# Designing a nanobody against a TipAS domain protein

The target is a bacterial TipAS antibiotic-recognition domain-containing protein.

Target sequence: MHKLSKEYLAECVQALDIEQTDSLSSTDNWAHVNKTLVHQDWDILYKKLAEYVDETAVNNESVQALMKEHFEIACRFYIPSKKAYIGMAIFYNQNEDMKKFHNSYHPAMVEYLGDAIVYYADNNL

Starting nanobody, numbered sequentially rather than by an antibody scheme: QLQLVESGGGLVQAGGSMRLSCAASRNIIDYEVGWHRQAPGKQRELVAKIYNTAIYYADSVKGRFTISRDNTKNTVYLQMNSLKVEDTAVYYCAAILLFESIEYWGQGTQVTVSS

This is the structural model for those sequences.
């Protein structure tokens, strides 16, 4: 993420904000989403991902298979664009609650997850 | 820890108006902020919520209540007009991160509408 231009990062944040807002308006505030199940599935995924953080590059095939699952879980809310999915990585890294939450799985998780999201988005979205 | 403090409640006659405020201890731009209410003997219910320009109202308050936010003051407001006795409840402010289960709740403010 630190290699992305400041202007591109701002576009990603804006895409997330617009798409989340539009999705909330069009879906009765995500009434279709089982948030308990989403968080259970992300918890399982983050525990697996934590085992890769210290020694495995984000482009690793097993890591990127986990990122496909991560993206599919996010799609339960709405299908993020490439920029909006990268915007989630930025949000996770900038929000105090999100940093603390993700880093409870591994101290470097939020940065690793952010880099993994960017790689996935660049190659699949 | 995010702290939320409600204010502006009290006693009001039916047909009257009242404005509630929810002051946050830090920036809440990333949060969906909502007003919930709990009348005596009833379950807590969502009244209104706001995230950016996405606004929701319960059917029972549409056209009478308006939610708004001032991000420079970290404050969310609920303007309540044409109040009815059935609007009597404790009103709670809640801030929720979208996608996540992280929630913060205020202590509540009493609104009493007399006939």
């Amino acid at each position: 993420m630190h290699k992305l231009s400041k202007e591109y990062l701002a576009e990603c944040v804006q895409a997330l904000d617009i798409e989340q807002t539009d999705s909330l308006s069009s879906t009765d505030n995500w009434a279709h989403v089982n948030k308990t199940l989403v968080h259970q599935d992300w918890d399982i995924l983050y525990k697996k991902l934590a085992e890769y953080v210290d020694e495995t590059a984000v482009n690793n095939e097993s890591v990127q298979a986990l990122m496909k699952e991560h993206f599919e879980i996010a799609c339960r809310f709405y299908i993020p664009s490439k920029k909006a999915y990268i915007g989630m990585a930025i949000f996770y890294n900038q929000n105090e609650d999100m940093k603390k939450f993700h880093n409870s799985y591994h101290p470097a998780m939020v940065e690793y997850l952010g880099d993994a999201i960017v790689y996935y988005a660049d190659n699949n979205l | 820890q995010l702290q939320l403090v409600e204010s502006g409640g009290g006693l009001v006659q039916a047909g009257g108006s009242m404005r509630l405020s929810c002051a946050a201890s830090r920036n809440i731009i990333d949060y969906e902020v909502g007003w919930h209410r709990q009348a005596p003997g009833k379950q807590r219910e969502l009244v209104a919520k706001i995230y950016n320009t996405a606004i929701y109202y319960a059917d029972s308050v549409k056209g009478r209540f308006t939610i708004s936010r001032d991000n420079t003051k970290n404050t969310v407001y609920l303007q309540m007009n044409s109040l009815k006795v059935e609007d009597t409840a404790v009103y709670y402010c809640a801030a929720i991160l979208l996608f996540e289960s992280i929630e913060y709740w205020g202590q509540g403010t009493q609104v009493t509408v007399s006939s």

Every structure and every effect on binding described here comes from computation, with nothing measured at the bench.

1. What does F99N do in the nanobody's CDR3 loop? Predicted binding stays about the same, so the starting design remains the reference, the best design so far against which each round is compared. Phe99 sits among the target's Gln20, Trp30, Trp42, Phe77 and Met88, a largely hydrophobic pocket. The smaller, polar asparagine reaches only Trp30 and Phe77, though it keeps the backbone hydrogen bond to target His39. The contacts do not explain why the lost packing costs so little.

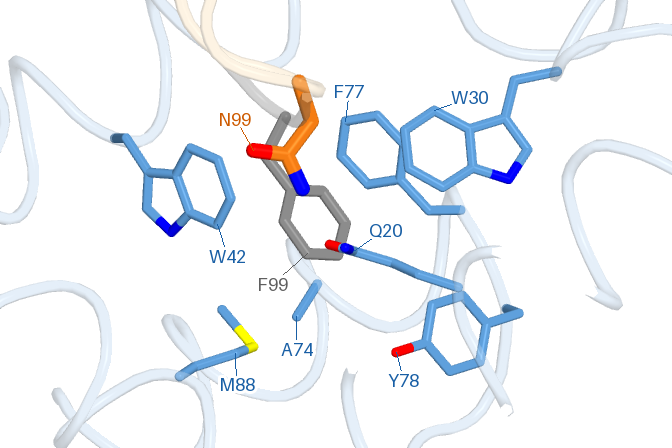
F99N beside target Trp30, Trp42, Phe77 and Met88, with the old side chain in gray, the new one in orange and target residues in blue. In every panel, a dashed line is a polar contact in that particular model; the text follows the consensus of the predictions, so the two can differ.

2. How does L97I, also in CDR3, fare? It is predicted to strengthen binding and becomes part of the reference. Leucine lies against the target's Phe91, Asp97 and Met98, while isoleucine keeps only the hydrophobic partners, Phe91 and Met98. Elsewhere, binder Ser101 settles against target His39, and binder Asp30 loses its hydrogen bond to target Asn95. Isoleucine branches closer to the backbone and may seat the loop differently in this design, but the contacts offer no clear cause for the gain.

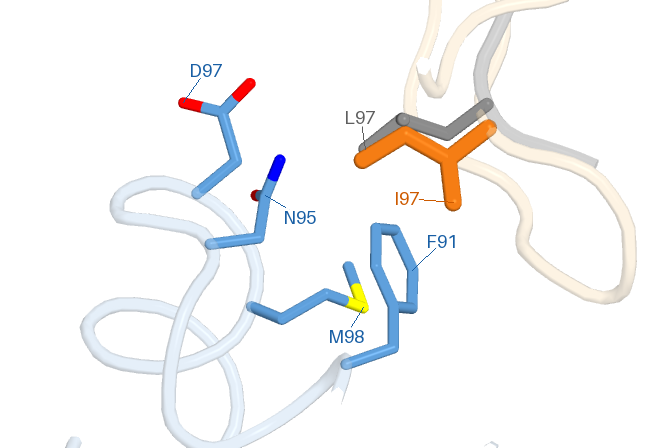
L97I with target Phe91, Asn95, Asp97 and Met98.

3. What happens when F99Y adds a hydroxyl to the CDR3 ring? The modelled interaction is essentially unchanged, and the reference keeps Phe99. Tyrosine retains contact with the target's Gln20, Trp30, Trp42 and Phe77, along with the backbone bond to His39. It loses touch with target Ala74 and exchanges packing against target Tyr78 for a hydrogen bond. That bond may do no more than repay the cost of taking a hydroxyl out of water.

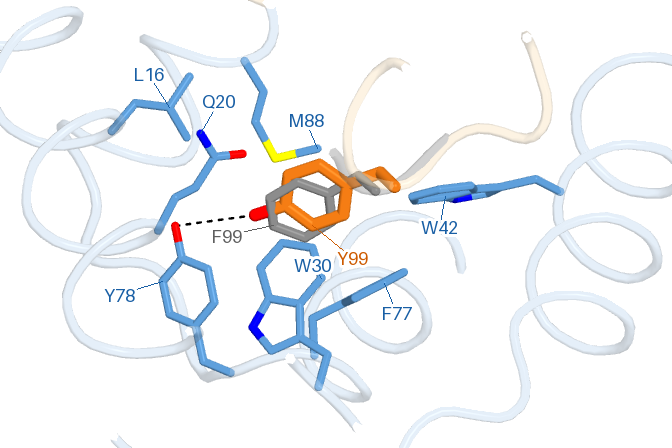
F99Y among target residues including Trp30, Trp42, Phe77 and Tyr78.

4. What comes of L98T, which puts a small polar residue in CDR3? The modelled interaction gets stronger, and Thr98 is carried forward. Leucine rests against the target's Gln20, Leu24 and Trp30. Threonine keeps Trp30, reaches target Lys35 and makes a backbone hydrogen bond to target His39. CDR2 adjusts too: binder Lys49 gains a hydrogen bond to target Asn29, and binder Tyr51 trades its bond to target Gln20 for packing against Gln20 and Thr21. The benefit may come from this wider resettling as much as from threonine itself.

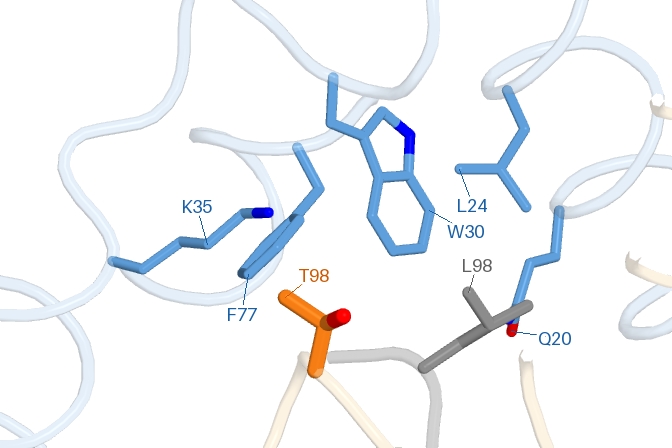
L98T with target Gln20, Leu24, Trp30 and Lys35.

5. How does the double CDR3 replacement I96E+F99M compare? The pair is predicted to strengthen binding, and both enter the reference. Ile96 has no lasting contact with the target, whereas Glu96 forms a salt bridge with target Lys35. Met99 keeps phenylalanine's contacts with the target's Trp30, Phe77 and Met88 and touches Tyr78 in place of Ala74. Binder Tyr51 and Thr98 both gain hydrogen bonds to target Gln20, while the bond from binder Lys49 to target Asn29 disappears. A complementary charge and a flexible hydrophobic chain are both plausible benefits, and this round cannot separate them.

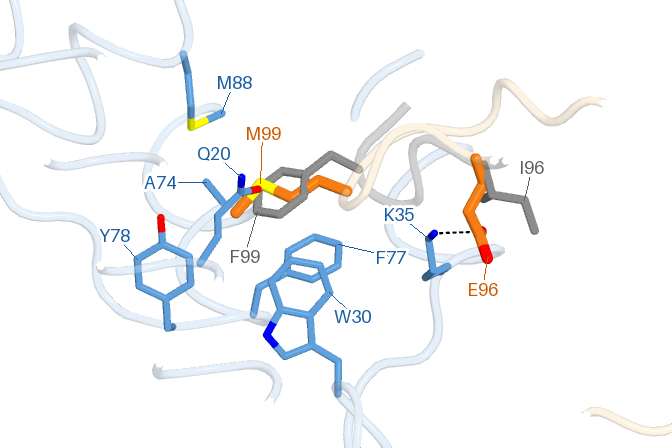
I96E+F99M with target residues including Trp30, Lys35, Phe77, Tyr78 and Met88.

6. What is the effect of I102H, farther along CDR3? It is predicted to weaken binding, so Ile102 stays. Isoleucine leans on the target's Asp97 and Met98, and histidine shifts along that helix to Met98 and Phe101. New hydrogen bonds from binder Tyr31 to target Asn95 and from binder Glu32 to target Asn29 do not make up the difference. A flat, polar ring probably suits the surface around target Met98 less well than an aliphatic side chain does.

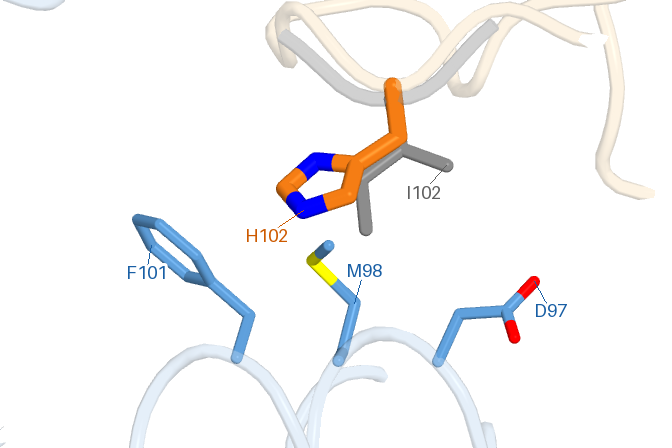
I102H beside target Asp97, Met98 and Phe101.

7. How does CDR2 respond to A54D? The modelled interaction gets much weaker, and the replacement is dropped. Ala54 fits against target Thr21, but aspartate only grazes the target's Thr21, Leu24, Ser25 and Asn29. Its neighbours suffer as well: binder Tyr51 loses its hydrogen bond to target Asp17, and binder Tyr56 comes away from target Asp28 and Asn29. A likely reading is that a larger, charged group fits poorly on this already acidic face and dislodges the loop.

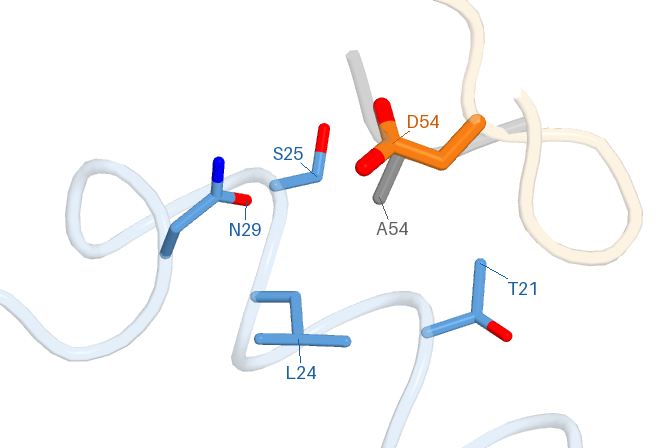
A54D with target Thr21, Leu24, Ser25 and Asn29.

8. What does E32Y change in CDR1? Predicted binding holds level, and the reference keeps Glu32. The glutamate only brushes the target's Leu24 and Asn29, while tyrosine lies against both and hydrogen-bonds to Asn29. This looks like a closer fit, and the contacts alone do not say why it brings no advantage.

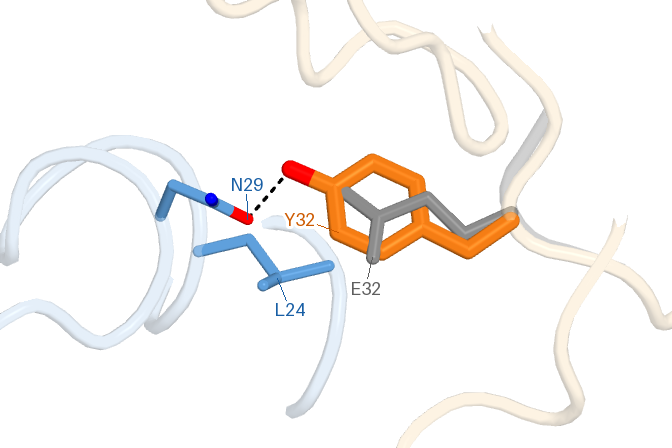
E32Y next to target Leu24 and Asn29.

9. What follows when N52R brings a positive charge to CDR2? The modelled interaction is about as strong as before, so Asn52 remains. Asparagine touches target Thr21 and hydrogen-bonds to it. Arginine gives that up for a salt bridge with target Asp17, which in turn loses its hydrogen bond from binder Tyr51. The new ion pair appears to substitute for existing polar contacts, leaving little net change.

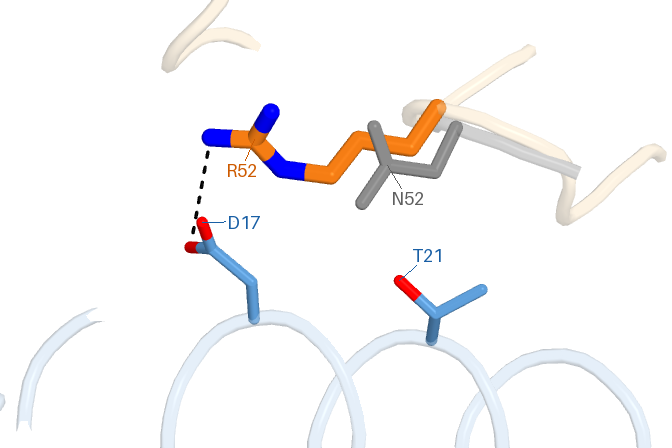
N52R with target Asp17 and Thr21.

10. What does I97L do, returning this CDR3 position to leucine? It makes no appreciable difference to predicted binding, and Ile97 stays in the reference. Both isomers contact the target's Phe91 and Met98. Among small shifts nearby, binder Ser101 gains a hydrogen bond to target His39 and binder Glu100 loses its packing against target Tyr92. The edge isoleucine shows in round 2 thus seems to depend on the surrounding loop, where positions 96, 98 and 99 now differ.

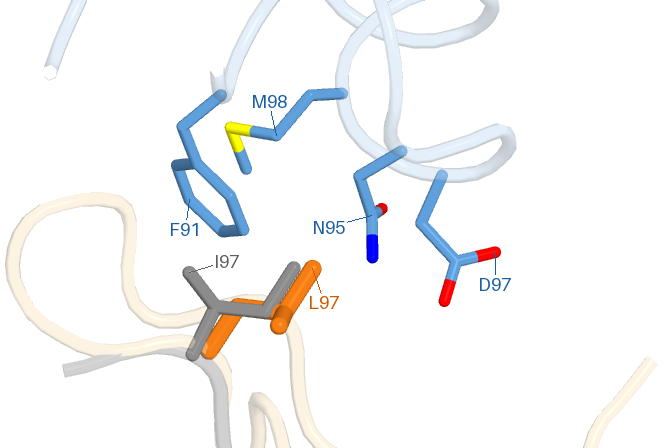
I97L beside target Phe91, Asn95, Asp97 and Met98.

11. How does R26H in CDR1 turn out? Computed binding is little changed, and the replacement is not adopted. Arg26 forms a salt bridge with target Asp97, while histidine finds no stable partner. The bridge may be worth little because water competes well for charged groups, and because binder Tyr31 and Tyr104 also offer hydrogen bonds to that aspartate.

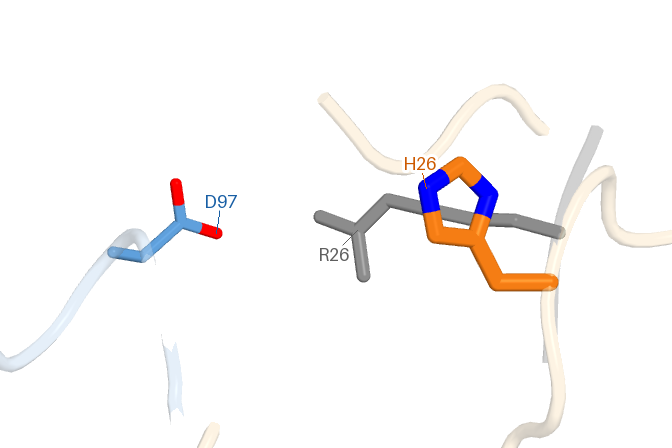
R26H with target Asp97.

12. What happens when Y56F removes a hydroxyl from CDR2? Binding is predicted to strengthen, and Phe56 joins the reference. Either ring lies against the target's loop residues Asp28 and Asn29, and the only new contact is a distant one, between binder Ile102 and target Phe101. The local contacts therefore do not explain the gain. One possibility is that the hydroxyl, which makes no hydrogen bond to the target, sheds water with nothing in return.

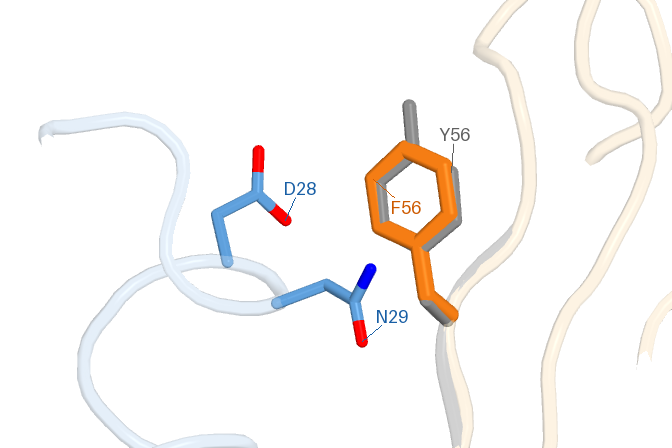
Y56F against target Asp28 and Asn29.

13. What does M99F do, restoring the starting residue at this CDR3 position? The modelled interaction gets weaker, so Met99 is retained. Methionine touches the target's Trp30, Trp42, Phe77, Tyr78 and Met88, whereas phenylalanine manages only Trp30 and Phe77. The backbone bond to target His39 survives, but binder Tyr51 and Thr98 lose their hydrogen bonds to target Gln20. A flexible chain seems to follow the pocket better than a rigid ring. This suggests that methionine contributes in round 5, though it leaves the share of binder Glu96 unknown.

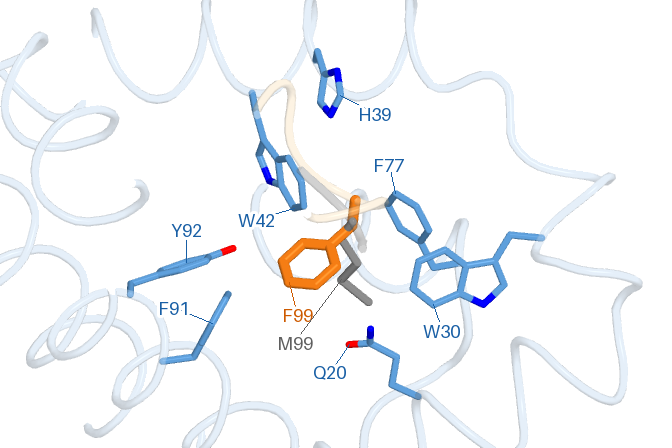
M99F among target residues including Gln20, Trp30, His39, Trp42 and Phe77.

14. How does F56E fare in CDR2? It is predicted to weaken binding sharply, and the reference keeps Phe56. The ring that covers target Asp28 and Asn29 gives way to a negative charge close to Asp28. The disturbance extends to CDR3, where binder Glu96 loses its salt bridge to target Lys35, Met99 its contact with target Met88, and Ser101 its backbone bond to target His39. Charge repulsion combined with lost packing is the likely cause, echoing the aspartate in round 7.

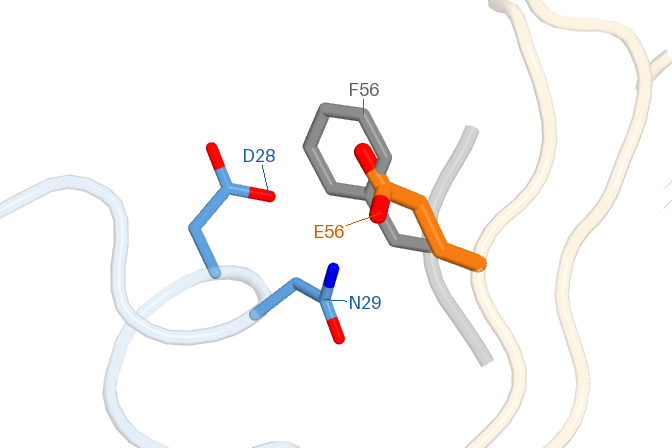
F56E beside target Asp28 and Asn29.

15. What is the result of M99Y in CDR3? Predicted binding weakens, and Met99 again stays. Tyrosine keeps the target's Trp30, Trp42, Phe77 and Tyr78 within reach but misses Met88. As with phenylalanine, binder Tyr51 and Thr98 lose their hydrogen bonds to target Gln20, although Thr98 picks up contacts with target Lys35 and His39. Since the two rings cover the pocket differently and both fall short of methionine, the problem may lie partly in how a ring displaces its neighbours.

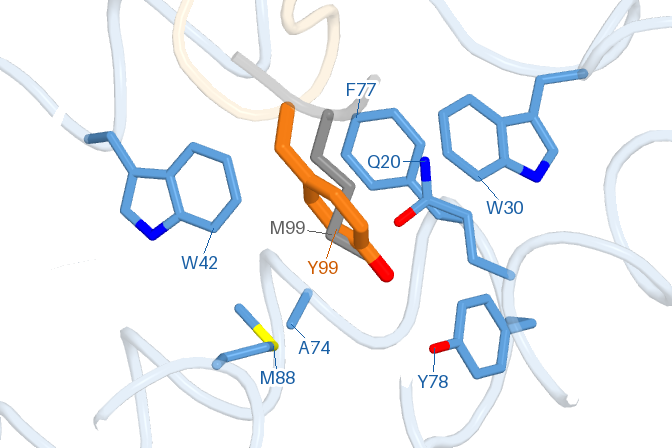
M99Y with target residues including Gln20, Trp30, Trp42, Phe77, Tyr78 and Met88.

16. What does T98L do, putting leucine back in this part of CDR3? The modelled interaction gets stronger, and Leu98 enters the reference. Threonine hydrogen-bonds to target Gln20, touches Trp30 and makes a backbone bond to Lys35. Leucine instead spreads across the target's Gln20, Leu24 and Trp30. Binder Glu100 takes over from Ser101 in making a backbone bond to target His39, and binder Tyr51 loses its bond to target Gln20. The result reverses round 4, so neither residue is better in every setting. With Glu96, Met99 and Phe56 now in the binder, the loop may sit where hydrophobic packing is worth more.

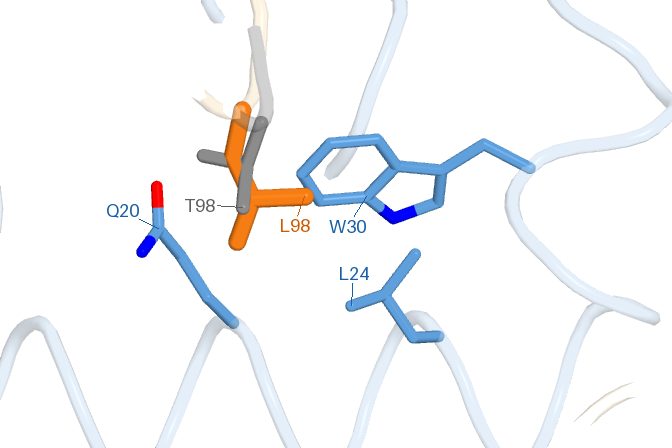
T98L with target Gln20, Leu24 and Trp30.

The best design overall is the one from round 16. It differs from the start by Y56F+I96E+L97I+F99M and is predicted to bind far more strongly, with a confidently modelled interface.

Final sequence: QLQLVESGGGLVQAGGSMRLSCAASRNIIDYEVGWHRQAPGKQRELVAKIYNTAIFYADSVKGRFTISRDNTKNTVYLQMNSLKVEDTAVYYCAAEILMESIEYWGQGTQVTVSS

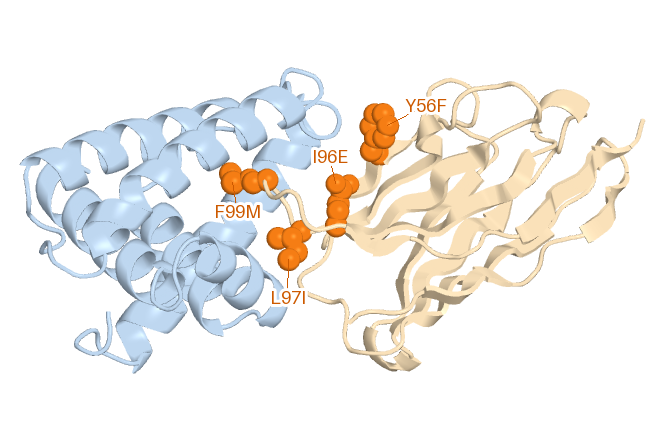
The whole final complex, with the target in pale blue, the binder in pale orange and the side chains that differ from the start as orange spheres.

The predictions favor a binder whose CDR3 fills the target's hydrophobic surfaces. Position 99 does best as a flexible methionine, reaching the target's Trp30, Trp42, Phe77, Tyr78 and Met88 while its backbone bonds to His39. Aliphatic residues suit the flanking positions: isoleucine or, in the later setting, leucine at 97 against target Phe91 and Met98, and isoleucine at 102 against target Asp97, Met98 and Phe101. Leucine is preferred at 98 in the final loop, but that choice depends on the rest of the design and is worth retesting after other replacements. Binder Glu96 complements target Lys35, although its separate value is untested.

In CDR2, the predictions favor a small, neutral alanine at 54 and a phenylalanine at 56 over target Asp28 and Asn29, with binder Tyr51 and Asn52 supplying hydrogen bonds to the helix that carries target Asp17 and Thr21. Binder Tyr31 and Tyr104 hydrogen-bond to target Asp97, though neither is varied here. Positions 26, 32 and 52 each tolerate the one alternative tried, so adding or removing a salt bridge or hydrogen bond need not move predicted binding. The replacements to avoid are aromatic rings in place of binder Met99, histidine at 102 and, above all, acidic side chains at 54 or 56.